Interviewer: The target is an ERCC4 domain-containing protein from a Deltaproteobacteria bacterium.

Target sequence: MNTSNEKITIIIDTREQLPYRFPHPTLRKALPAGDYSLLGYESKMALERKTKADAYGTIGKGRSRFVVELERLATYDYAAIIVESSLSDFLKPPPRSKLHPKSAINSLIAWSIRYNISVFFTDNRTLGQTVALRLLEKYWKGQQHHIK

Starting antibody Fv: VH: EVQLVESGPALVKPTQTLTLTCSFSGFSLSDKGFGASWIRQPPGKALEWLALIQNYRKNDYITYSSSLKTRLTISKDTSKSQVVLTMTNMDPVDTATYYCARLGTDEDPWWRKFALWGRGTLVTVSS VL: QPVLTQPPSASGTPGQRVTISCSGSSSNIDYNFISWYQQVPGTAPKLLIYGDNKRPSGVPDRFSGSKSATSASLAISGLQSEDEADYYCAARIVSDDVYWVFGGGTKLTVL

Designer: All structures and binding outcomes here come from computed models of the complex, not from measurements.

Interviewer: Numbering sequentially along the heavy chain (HC) and light chain (LC), what does LC Ser95Asp do?

Designer: Predicted binding is sharply reduced. Ser95, in CDR-L3, makes a backbone hydrogen bond to target Arg63, while the variant has no reliable placement. A third consecutive aspartate may unsettle the loop.

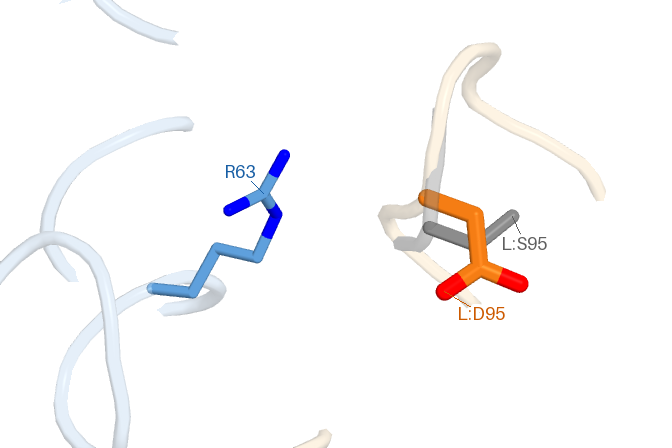
LC Ser95Asp near target Arg63, with the old side chain gray, the new orange and target residues blue. Only one of the repeated predictions is pictured each time, with dashes for its possible hydrogen bonds; the text follows the consensus of the predictions, so the two can differ.

Interviewer: And HC Trp110Phe/LC Ser95Asn?

Designer: The pair scores far below the incumbent. Trp110, in CDR-H3, lies against target Arg72, and phenylalanine offers less surface. With the docking uncertain, neither mutation can be singled out.

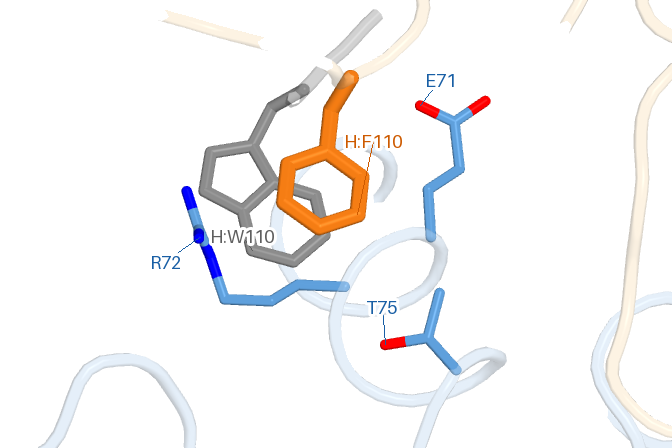
HC Trp110Phe with target Glu71, Arg72 and Thr75.

Interviewer: What about LC Val98Leu?

Designer: It is expected to hurt badly. This CDR-L3 valine only grazes target Val67, Glu71 and Tyr115. Leucine might crowd the spot, but no dependable structure emerges to show it.

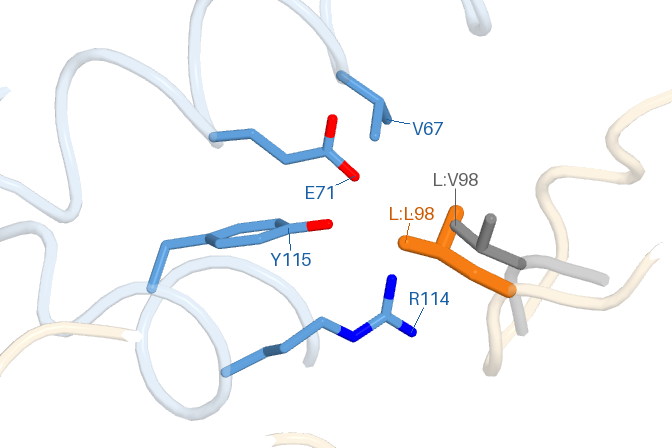
LC Val98Leu with target Val67, Glu71, Arg114 and Tyr115.

Interviewer: HC Gln54Arg?

Designer: Predicted affinity falls steeply. Gln54, in CDR-H2, sits at the edge of target Glu71. Arginine would complement that charge, yet the complex becomes uncertain, perhaps because the longer side chain lacks room.

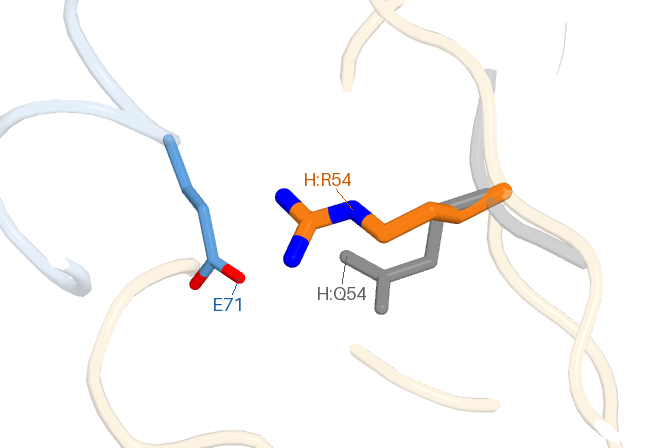
HC Gln54Arg overlaid on the earlier pose, near target Glu71.

Interviewer: How does HC Tyr56Gly/Trp111Arg fare?

Designer: It is predicted to be very harmful. Tyr56, in CDR-H2, hydrogen-bonds to target Glu71 and covers it along with Ala74 and Tyr115; HC Trp111 also rests on Glu71. Losing both aromatics plausibly explains why no clear binding mode remains.

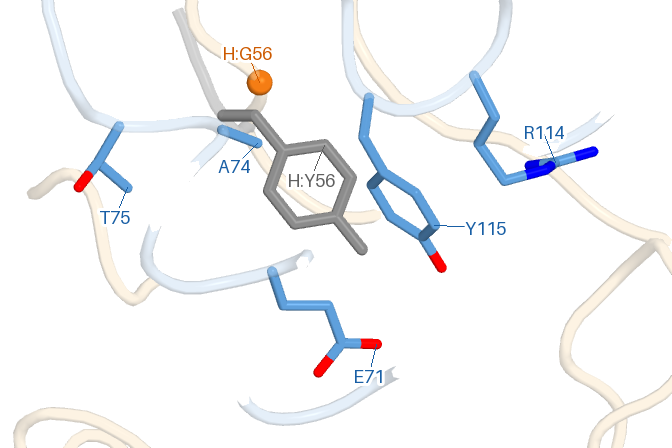
HC Tyr56Gly with target Glu71, Ala74, Thr75, Arg114 and Tyr115.

Interviewer: And HC Asp108Glu?

Designer: This scores well below the incumbent, with no trustworthy docking. Asp108, in CDR-H3, merely brushes target Arg72, so the contacts don't explain the loss.

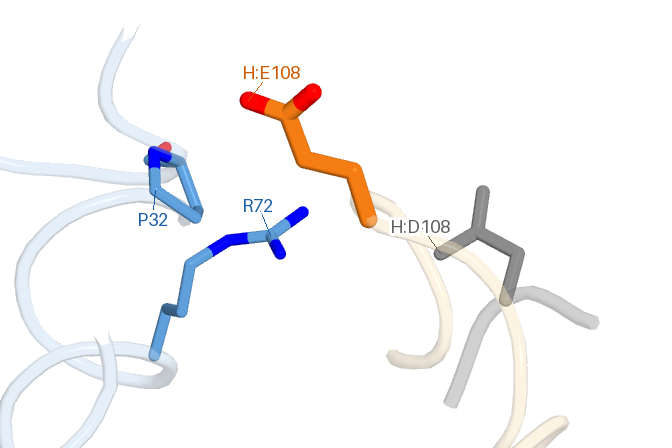
HC Asp108Glu overlaid on the earlier pose, near target Pro32 and Arg72.

Interviewer: What happens with HC Tyr56Met/Tyr61Glu?

Designer: Predicted binding is greatly reduced. Two CDR-H2 rings go, one over target Glu71, Ala74 and Tyr115, the other against target Arg114. Glutamate could pair with that arginine, but no convincing complex forms.

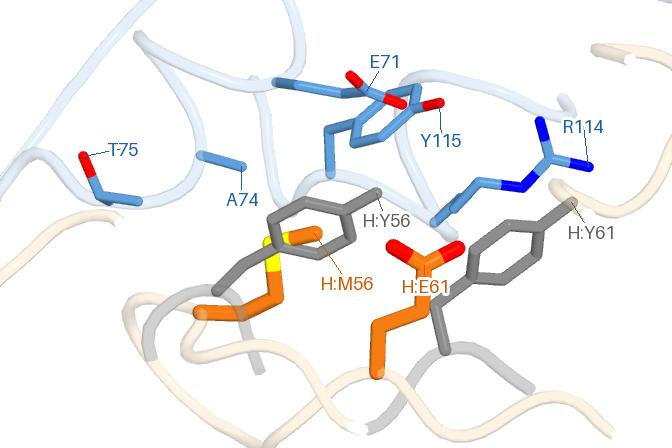
HC Tyr56Met/Tyr61Glu with target Glu71, Ala74, Thr75, Arg114 and Tyr115.

Interviewer: HC Tyr61Leu/LC Tyr31Pro?

Designer: Together they are expected to hurt severely, and the placement is unresolved. LC Tyr31, in CDR-L1, leans on target Lys61 and makes a backbone hydrogen bond to Ser64. Proline may distort that loop, or losing the HC ring beside target Arg114 may be responsible.

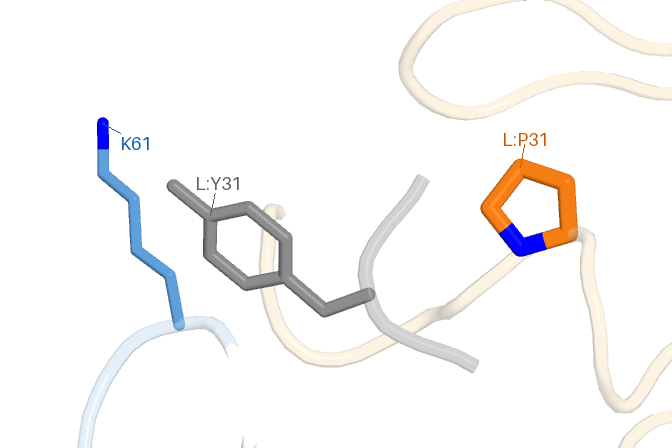
LC Tyr31Pro overlaid on the earlier pose, near target Lys61.

Interviewer: What about LC Asn32Thr?

Designer: Predicted affinity falls a long way, leaving no credible pose. This CDR-L1 asparagine hydrogen-bonds to target Ser64, and the shorter, branched threonine may not reach.

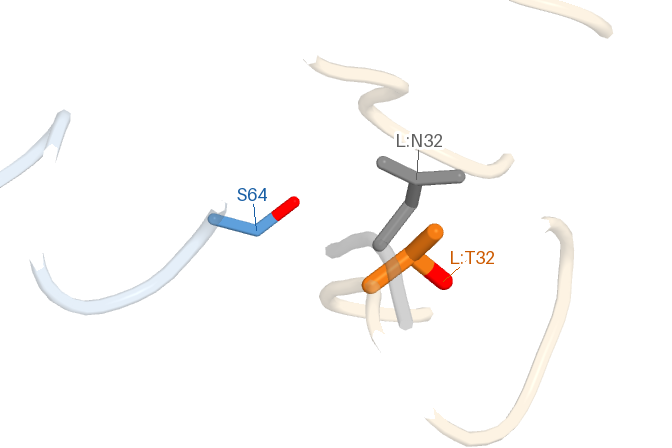
LC Asn32Thr with target Ser64.

Interviewer: And HC Tyr56Phe?

Designer: It scores above the incumbent and replaces it. The hydrogen bond to target Glu71 disappears, but the ring still covers Glu71, Ala74 and Tyr115. Nearby, HC Arg57 gains a backbone-to-backbone hydrogen bond with target Ala74, and HC Lys58 meets target Asn116. I infer that the ring matters more than the hydroxyl, whose removal may let the loop settle closer.

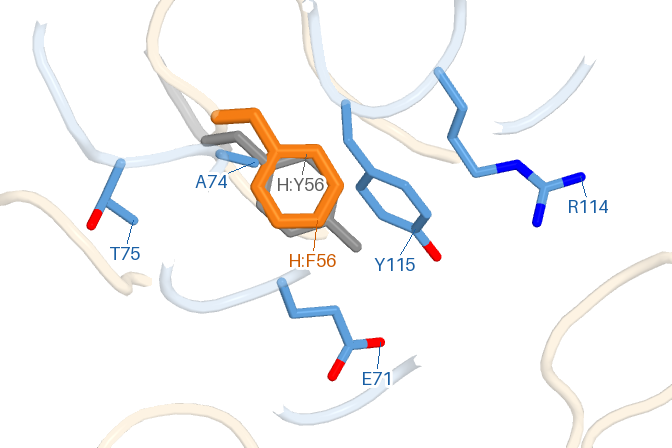
HC Tyr56Phe with target Glu71, Ala74, Thr75, Arg114 and Tyr115.

Interviewer: What does HC Lys58Leu/LC Tyr31Glu do?

Designer: Predicted binding is improved, so both carry forward. Leucine keeps the contact with target Asn116. LC position 31 only skims target Lys61 and Ser64, with either side chain, while HC Arg112 gains a salt bridge to target Glu71. Less positive charge may suit this arginine-rich surface, though the credit can't be divided.

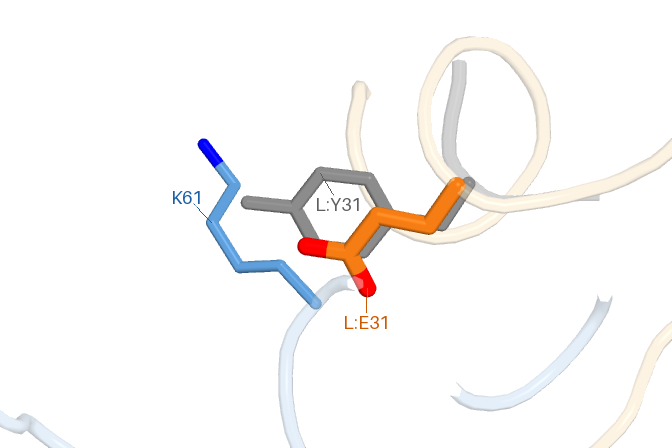
LC Tyr31Glu with target Lys61.

Interviewer: How about HC Asp108Tyr/LC Val98Asp?

Designer: The pair is predicted to be helpful and becomes the incumbent. Tyr108 reaches target Val68, a nonpolar partner suited to its ring. Asp98 lands near target Glu71, normally an unfavorable pairing of like charges.

Elsewhere, HC Gln54 hydrogen-bonds to target Glu71, HC Trp111 settles against that same residue, and HC Tyr61 hydrogen-bonds to target Arg114. LC Ser95 loses its bond to target Arg63, and LC Asp97 its salt bridge to Arg114. The grip seems to shift toward the HC.

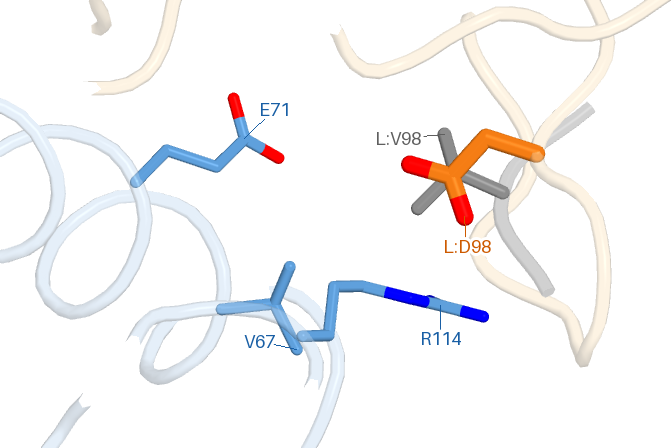
LC Val98Asp with target Val67, Glu71 and Arg114.

Interviewer: And HC Glu107Asp/Lys113Ser?

Designer: Predicted affinity falls sharply. Neither CDR-H3 position touches the target consistently, before or after. Yet the HC Gln54 and Tyr61 hydrogen bonds vanish, as does HC Arg57's contact with target Thr75. These positions may support the loop's shape.

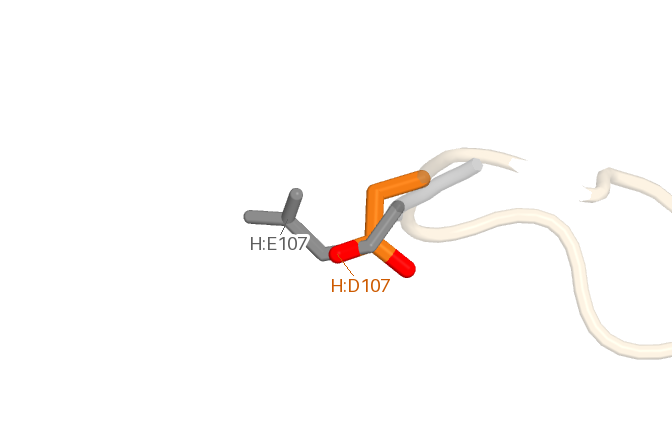
HC Glu107Asp, with no target residue close enough to draw.

Interviewer: What about LC Asp98Ile?

Designer: It scores below the incumbent. Isoleucine removes the like-charge pairing and lightly touches target Val67, Glu71 and Tyr115, and the LC Ser95 and Asp97 bonds return. However, HC Lys32 loses a salt bridge to target Asp77, HC Tyr61 its hydrogen bond, and HC Tyr108 its contact with target Val68. Aspartate may favor a better overall fit despite the local repulsion.

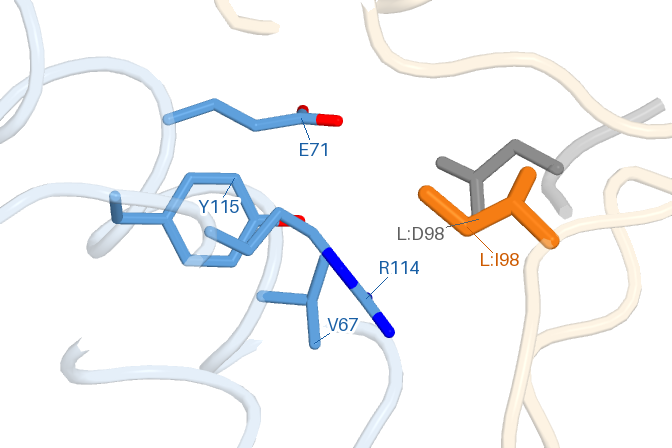
LC Asp98Ile with target Val67, Glu71, Arg114 and Tyr115.

Interviewer: HC Glu107Asp/Tyr108Glu?

Designer: This is expected to hurt considerably. Position 107 stays clear of the target, and Glu108 gives up target Val68 for a faint touch on Pro32. LC Asp97 regains its salt bridge, but HC Gln54, Arg57 and Trp110 lose contacts with target Glu71, Thr75 and Pro32, respectively. Losing the ring is a plausible cause, though Glu107Asp may contribute.

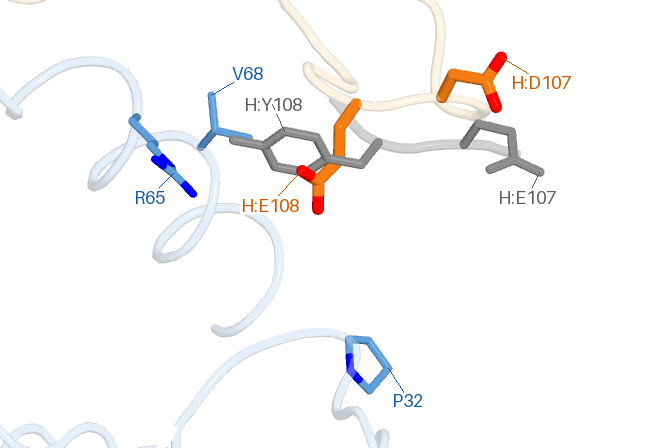
HC Glu107Asp/Tyr108Glu with target Pro32, Arg65 and Val68.

Interviewer: And HC Tyr108Arg/LC Val94Phe?

Designer: The variant scores far below the incumbent. Arg108 leaves target Val68 and hydrogen-bonds to the backbone of target Pro32, but approaches the like-charged target Arg15. In CDR-L3, Val94 fits against target Ser64 and Val67, whereas phenylalanine contacts target Arg63, Val67 and Trp111. The HC Gln54 and Tyr61 hydrogen bonds and the HC Arg57 contact with target Thr75 are lost. Repulsion, bulk or both could be displacing the antibody.

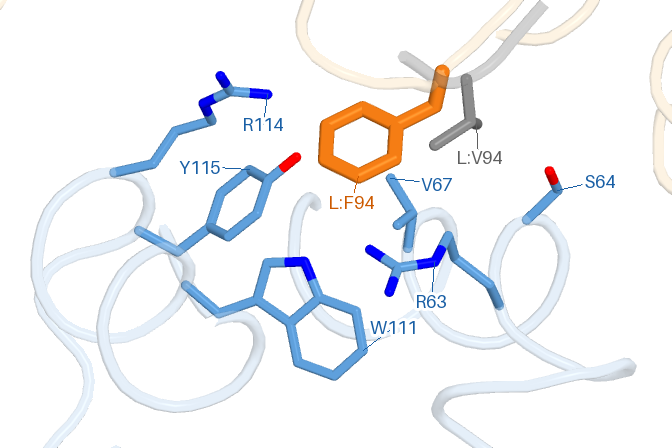
LC Val94Phe with target Arg63, Ser64, Val67, Trp111, Arg114 and Tyr115.

Interviewer: Which design comes out best?

Designer: The one carrying HC Tyr56Phe/Lys58Leu/Asp108Tyr and LC Tyr31Glu/Val98Asp. It scores far above the start, with a confidently predicted interface.

Final sequence: VH: EVQLVESGPALVKPTQTLTLTCSFSGFSLSDKGFGASWIRQPPGKALEWLALIQNFRLNDYITYSSSLKTRLTISKDTSKSQVVLTMTNMDPVDTATYYCARLGTDEYPWWRKFALWGRGTLVTVSS VL: QPVLTQPPSASGTPGQRVTISCSGSSSNIDENFISWYQQVPGTAPKLLIYGDNKRPSGVPDRFSGSKSATSASLAISGLQSEDEADYYCAARIVSDDDYWVFGGGTKLTVL

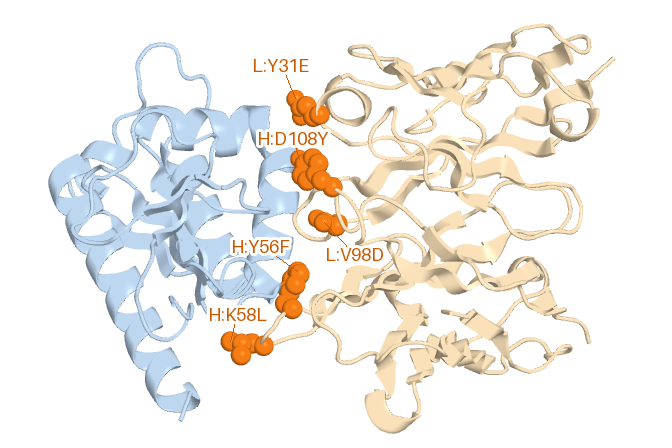
The final complex, target pale blue and binder pale orange, with side chains changed from the start as orange spheres.

Interviewer: What does this target want from a binder?

Designer: The predictions favor aromatic cover along the target helix from Ser64 to Thr75. HC Phe56 lies over target Glu71, Ala74 and Tyr115, HC Tyr108 on Val68, and HC Trp110 and Trp111 against Arg72. Compact LC Val94 fits beside target Val67.

Polar partners complete the interface: HC Gln54, HC Arg112 and LC Arg92 for target Glu71; LC Asn32 for Ser64; HC Tyr61 for Arg114; and HC Lys32 and Arg57 for the stretch from Ala74 to Asp77.

The models argue against stripping those rings, placing a charge at HC 108, altering LC Asn32 or Ser95, or assuming that CDR-H3 residues without target contacts are free to change. They also warn against judging charges in isolation: arginine at HC 54 fares badly despite target Glu71, while aspartate at LC 98 outscores isoleucine beside that same acid.